# Mutating an antibody Fv against a SET domain-containing protein

Target, a SET domain-containing protein: MDLHPPKKIKICEIKDKGRGVISTENIAQGEIIETCPLIILGEQDSQFIGEKSDTLRHYHLYQQKFNRNCIMLGYASLYNHSFEPNSDIEYENDPKAKILIFRAIKDIGVGEEITWDYNFDNNIVEFMPANQNE

Starting Fv, numbered sequentially along each chain: VH: DVKLVESGGGLVKPGGSLKLSCAASGFKVKHYQMSWVRQTPEKRLEWVAIIKSRRNKKYYSDSVKGRFTISRDNAKNTLYLQMSSLKSEDTAMYYCTRAPILQFRMPGRSYWGQGTSVTVSS VL: DIQMTQSPASLSASVGETVTITCRASGNIGFQLAWYQQKQGKSPQLLVYNVFFRADGVPSRFSGSGSGTQYSLKINSLQPEDFGSYYCQHNGINSWTFGGGTKLEIK

Predicted complex (target, then binder):
């Protein structure tokens, strides 16, 4: 699988949020914004982040699909949270694929911030549960 | 200021019904996974019911399935637990909880109400 | 359904001591494990989530560890405010299971 960097977004300062990501072009509803490779973390790295890290704990996520903490490569670790988001996370169908897909769920105009709902763990019942892969 | 206030508890006979309410302030209940958890007189914590933020999907523990219904009214910002066919083993302190968002730069914090007491006794 | 077996049920310790509370799951739960503290007369509060991560405001003397089916909460250098009850929890996708609890009392 060839992965390409996203072409329609850039990092910038967002008022009262620090860094964020905005659209540089119109993005249509249903369009993939970014496909993010994952670095799957082992237990020792996860323990270190939980116990000691001041920074990485704010830029990693737990993924129920893999039952592991992960680092998302690309810009998506800098997307900010919204309860009224314009994008959503989805999984690749291949259970072995170590990627996450961010897709626009409505039209996004030039200069508009890319956002998603960080509350996705509480809603993963609609995806394959990680604990079923015993 | 996030706050959860439960009400509606009381003494009820076996087979009876009761409706618990949880008034929320400082956030919108539609945005979060909300749940009811109870604590027995023996101090055991037991999960009762969960309502998800998306599509209002609801899940119940086996001990209450078919007898209890979780719901919320987004306009009133209130979570409910309708209890029917109550049994003595339903006697507990009932807590309303808001699940934390445990990702990225969000505070890793759960919120619980003070609880409302339900006693099922003949 | 996952069953959580927590031990010990009761523990006496002095201020300054280090204690460990353990929890065993009936099946592999990975990192879907949290710890709660309940002080006398109060509602439970989240201490640790995803095995290793301290909740907001929790002091570093609390640490979680484990994987698979065996998990521990360690409290280094106990303080007077640490006495109370502790519960582990499997935080599953569509259900939760709590351990039986550990009452931590001052010796």

All structures and binding effects here are computed predictions, and none is an experimental finding.

1. For VH Y32A (CDR-H1), VH Q103N (CDR-H3) and VL F52I (CDR-L2) together, the computed result is strongly negative for binding against the starting design, which remains the current lead. VH Ala32 gives up the tyrosine's contact with target Phe83. VH Gln103 touched target Leu61, Tyr118 and Phe120 and hydrogen-bonded to Asp121 and the Tyr62 backbone, whereas the shorter Asn bonds only to the Tyr118 backbone. VL Ile52 keeps target Ser46 and Gln47 and adds Gly50. The Fv also moves, and no single mutation can be blamed.

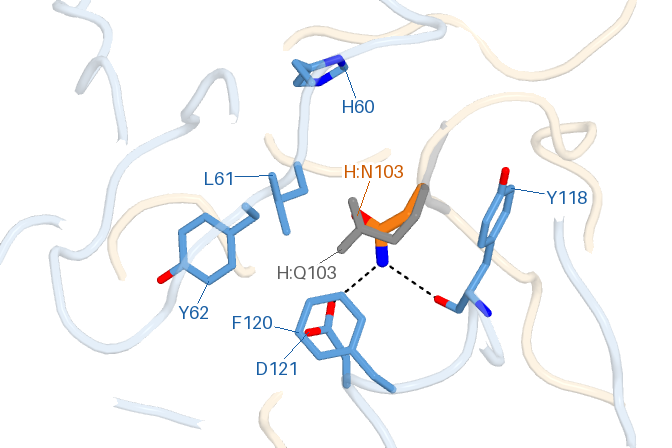
VH Q103N near target Leu61, Tyr62, Tyr118, Phe120 and Asp121, with the old side chain gray, the new one orange and target residues blue. Dashes in these pictures mark polar contacts in a single prediction; a bond that most other predictions lack is treated as absent in the text.

2. The short version for VH P100D, in CDR-H3: likely better binding, so this becomes the current lead. VH Pro100 only grazed target Asn122, and Asp makes no lasting contact, so the effect seems indirect. The Fv resettles: VH Ile101 leaves the target, VH Gln103 hydrogen-bonds to target Asn119, and VH Arg55 and Arg105 meet target Phe127 and Tyr118, respectively. Removing the proline may let the loop sit differently.

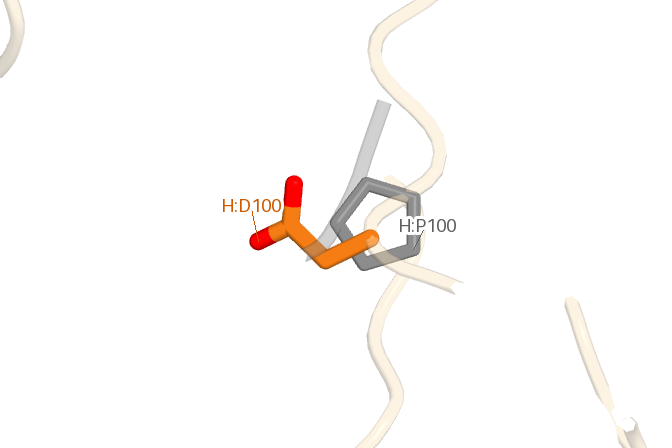
VH P100D, with no target residue close enough to be drawn.

3. Once the VH Y32T mutant is considered, binding is expected to fall sharply relative to the current lead. In CDR-H1, VH Tyr32 lies against target Phe83 and Asn119, while Thr merely brushes Asn119. A small branched side chain probably cannot replace the reach and flat face of the ring. This lone mutation also suggests that Y32A contributed to the first mutant's decline.

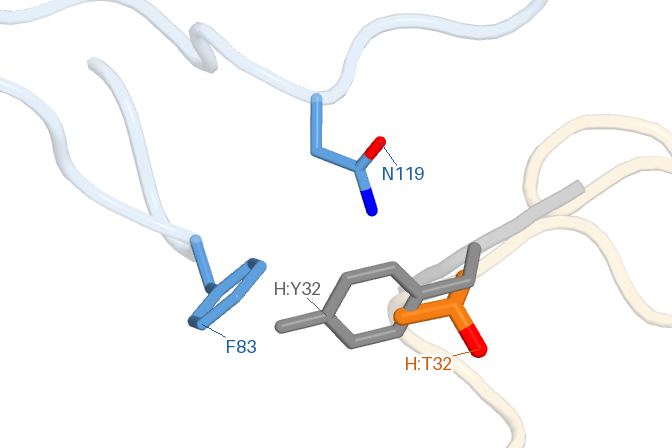
VH Y32T beside target Phe83 and Asn119.

4. With VH Y32N (CDR-H1), Y59A (CDR-H2) and R105L (CDR-H3), the Fv is expected to bind much less tightly than the current lead. VH Asn32 loses target Phe83, as Ala and Thr did, and VH position 59 has no stable contact before or after. VH Arg105 hydrogen-bonded to target Tyr118 and the backbones of Ser77 and Tyr79. Leu rests against target His58, Tyr59 and Tyr118, but its side chain cannot donate those bonds. The Fv shifts too. Since losing VH Tyr32 could suffice, the arginine's share is uncertain.

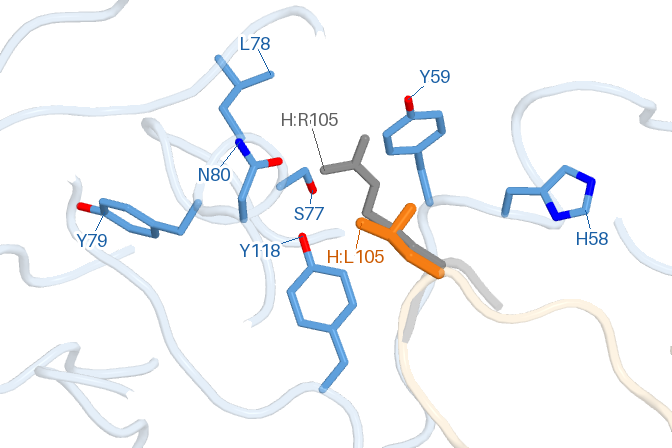
VH R105L among target His58, Tyr59, Ser77, Tyr79 and Tyr118.

5. Computed against the current lead, VH R55S (CDR-H2) with VL N28T (CDR-L1) and VL F52W (CDR-L2) is flat for binding, and is not kept. VH Ser55 trades contact with target Phe127 for hydrogen bonds to Asp121. VL position 28 skims target Asn67 either way. VL Trp52 covers the same helical target residues as Phe, Ser46 and Gln47, so the larger ring appears to fit without finding anything new.

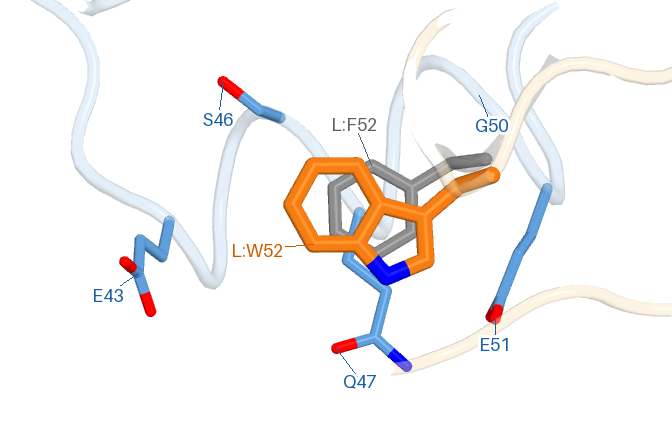
VL F52W beside target Glu43, Ser46 and Gln47.

6. For VH L102M (CDR-H3), VL F31H (CDR-L1) and VL N94T (CDR-L3), the short version is likely no change in binding, so the current lead stands. VH Met102 leaves target Tyr62 and only grazes Tyr118 and Phe120. VL His31 retains target Tyr62 but loses Glu43 and Ser46, and VL position 94 stays clear of the target. A new hydrogen bond from VH Arg105 to target Asn80 may offset the losses.

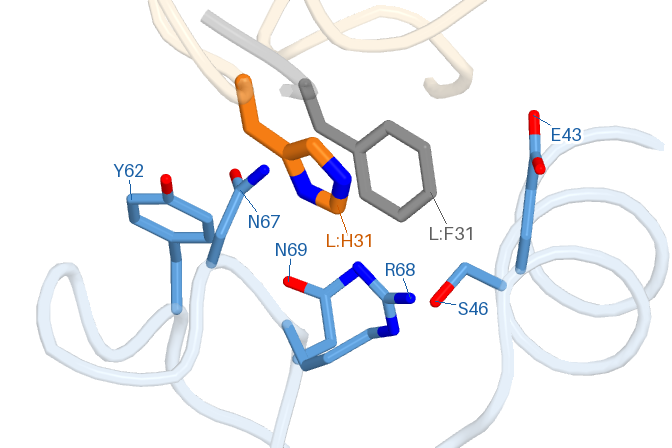
VL F31H near target Glu43, Ser46 and Tyr62.

7. Once VH F104V is introduced in CDR-H3, binding is expected to decrease relative to the current lead. VH Phe104 sits among target Tyr59, His60, Met72, Ser77, Trp116 and Tyr118. Val keeps Trp116, Tyr118 and the main-chain hydrogen bond to Tyr118, and picks up Leu61, but loses the rest. This largely aromatic pocket seems to need bulk as well as hydrophobicity.

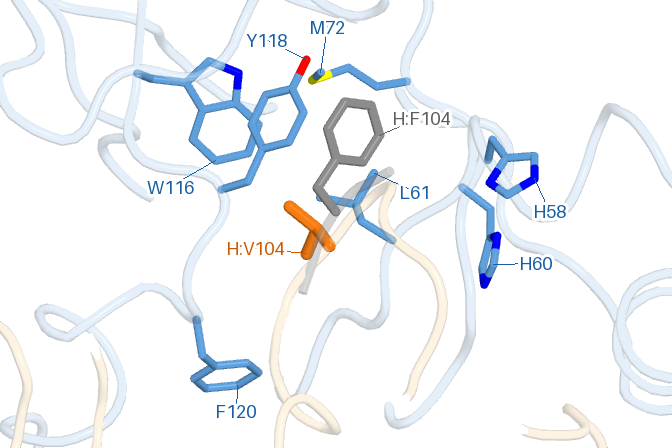
VH F104V among target His60, Leu61, Met72, Trp116 and Tyr118.

8. With VH L102R, in CDR-H3, the Fv is expected to bind about as tightly as the current lead, which stays. The side chain exchanges contact with target Tyr62 for a salt bridge to Asp121. An ion pair with a loop residue may barely repay the cost of shedding water and ordering a long side chain.

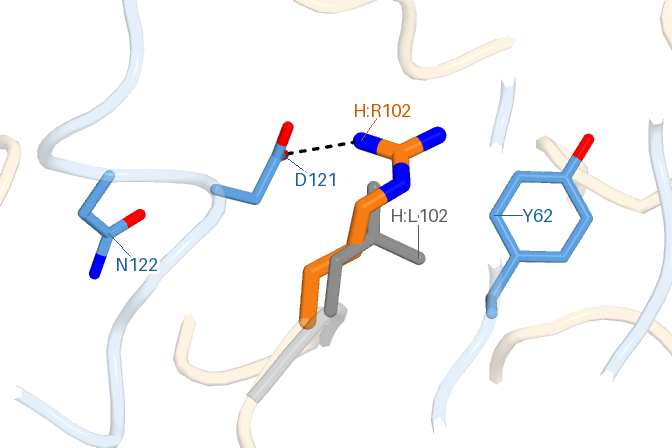
VH L102R near target Tyr62, Asp121 and Asn122.

9. The computed outcome for VH R55Y (CDR-H2), VH L102I (CDR-H3) and VL N94Q (CDR-L3) is level with the current lead, and none is carried forward. VH Tyr55 loses target Phe127 and only brushes Asn123. VH Ile102 moves from target Tyr62 to Phe120 and Asp121, while VL Gln94, like Asn, makes no lasting contact. All three positions look permissive.

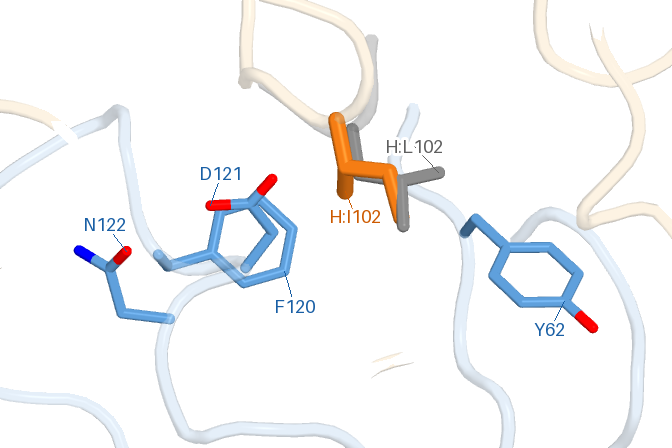
VH L102I near target Tyr62, Phe120 and Asp121.

10. The short version for VH K57N (CDR-H2), VH F104G (CDR-H3) and VL F53L (CDR-L2): likely far worse binding than the current lead. VH Asn57 loses the lysine's salt bridge to target Glu126. VH Gly104 empties the aromatic pocket and loses the main-chain bond to target Tyr118. VL Leu53 keeps target Gly50 and Arg57 but no longer reaches Ile49 or His60. The valine mutant makes the empty pocket a plausible cause, though the other losses may add to it.

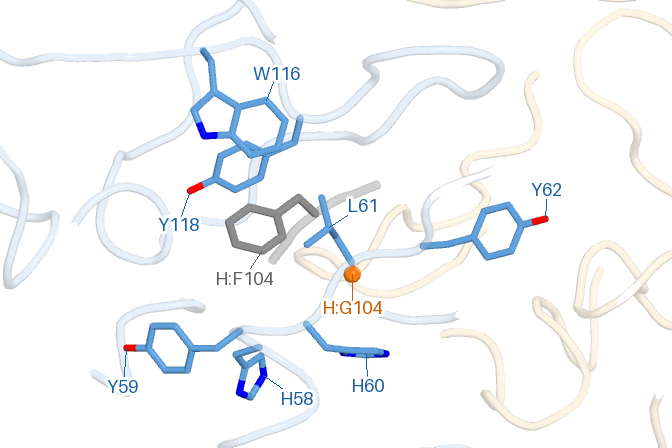
VH F104G amid target Tyr59, His60, Leu61, Trp116 and Tyr118.

11. With VL Q32D in place in CDR-L1, binding is expected to increase, and this mutant becomes the current lead. VL Gln32 simply leaned on target Tyr62. Asp hydrogen-bonds to target Tyr62, Gln64 and Asn67, and nearby VL Phe31 and Asn50 gain contacts with target Asn67 and Tyr62, respectively. A short carboxylate seems well matched to this cluster of hydroxyl and amide donors.

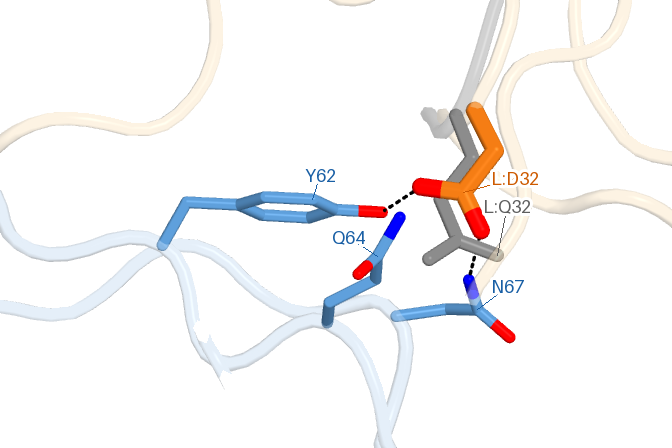
VL Q32D with target Tyr62, Gln64 and Asn67.

12. With VL I93L, in CDR-L3, the Fv is expected to bind about as well as the current lead, so Ile stays. Both isomers rest against target Gln64, which suggests that the branching matters little here. Added contacts elsewhere, VH Met106 with target His81 and VL Phe52 with target Gly50, bring no evident benefit.

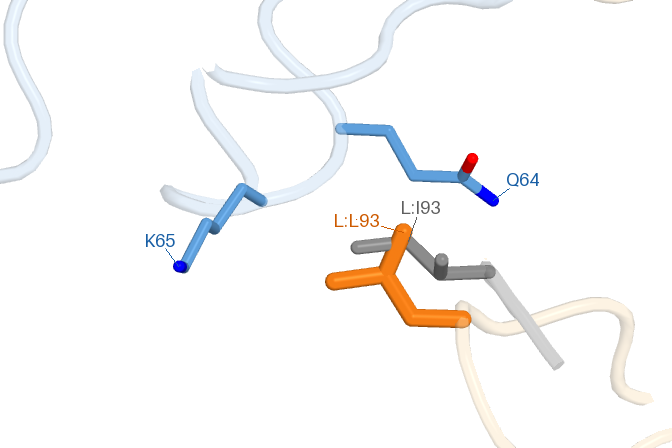
VL I93L beside target Gln64 and Lys65.

13. Computed against the current lead, VL G92A in CDR-L3 is flat for binding, and Gly is retained. Either residue only skims target Gln64. The methyl group apparently has room but little to grip.

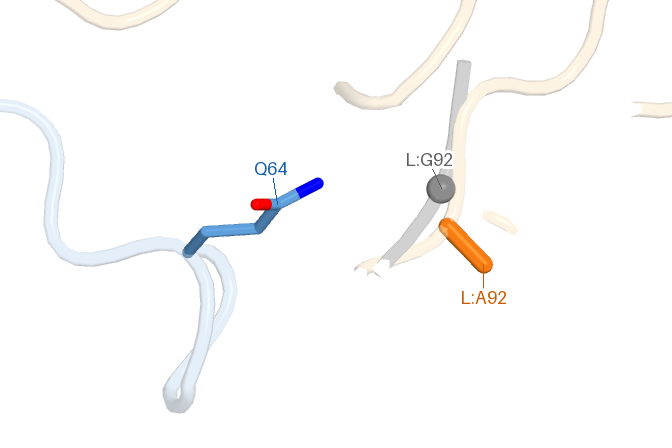
VL G92A near target Gln64.

14. The short version for VH L102P (CDR-H3), VL F31Y (CDR-L1) and VL F52Y (CDR-L2): likely better binding, and all three are kept. Both VL rings hold most or all of their former contacts, while Tyr31 now hydrogen-bonds to target Ser46 and Tyr52 to target Glu43. VH Pro102 gives up target Tyr62 and Gln64, but its neighbor Gln103 gains a main-chain bond to target Tyr62. VH Phe104 loses its backbone bond to target Tyr118, and VL Asp32 its bond to target Asn67. The new hydroxyls plausibly suit the polar helix, and proline may stiffen the loop, but their effects cannot be separated.

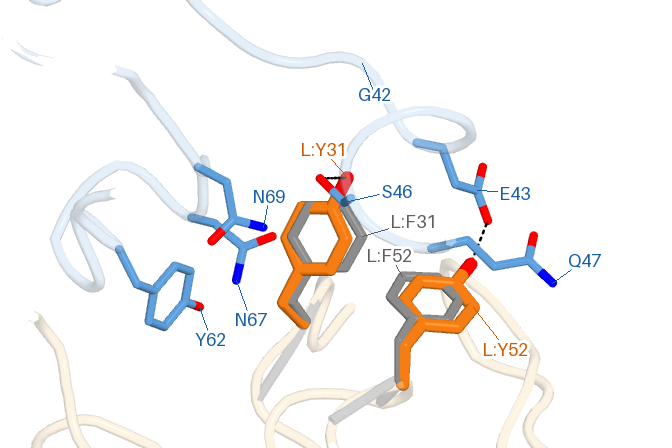
VL F31Y and F52Y near target Glu43, Ser46, Gln47, Tyr62 and Asn67.

The best design carries VH P100D and L102P with VL F31Y, Q32D and F52Y. It is predicted to bind far better than the starting Fv, and its interface is modelled with confidence.

Final Fv: VH: DVKLVESGGGLVKPGGSLKLSCAASGFKVKHYQMSWVRQTPEKRLEWVAIIKSRRNKKYYSDSVKGRFTISRDNAKNTLYLQMSSLKSEDTAMYYCTRADIPQFRMPGRSYWGQGTSVTVSS VL: DIQMTQSPASLSASVGETVTITCRASGNIGYDLAWYQQKQGKSPQLLVYNVYFRADGVPSRFSGSGSGTQYSLKINSLQPEDFGSYYCQHNGINSWTFGGGTKLEIK

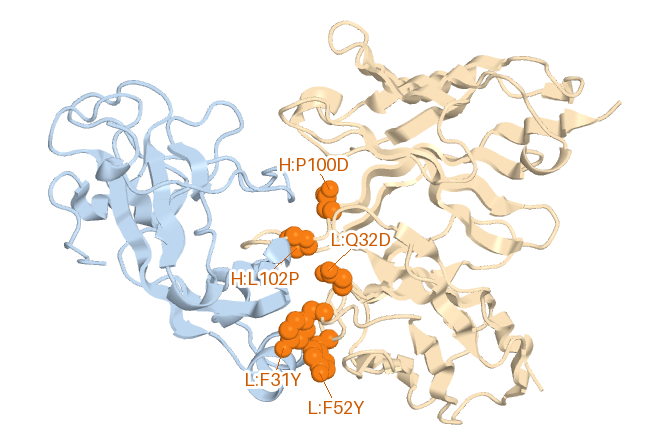
The final complex, with the target pale blue, the Fv pale orange and side chains that differ from the start as orange spheres.

Against this target, the predictions favor aromatic anchors in VH: Tyr32 against target Phe83 and Asn119, and Phe104 in the pocket around target Tyr59, Met72, Trp116 and Tyr118. They favor Asp over Pro at VH position 100, apparently for indirect reasons. VH Gln103, VH Arg105 and VL Phe53 are also well engaged and seem worth keeping, although each was only changed alongside other damaging mutations.

In VL, the predictions favor a short acceptor, Asp32, facing target Tyr62 and Gln64. Tyrosines at VL positions 31 and 52, hydrogen-bonding to target Ser46 and Glu43, are supported as a set with VH Pro102. VH positions 55 and 102 and VL positions 92 to 94 appear tolerant of the substitutions tried, and a salt bridge from VH position 102 brings no predicted gain. The clearest thing to avoid is a smaller side chain in place of VH Tyr32 or Phe104.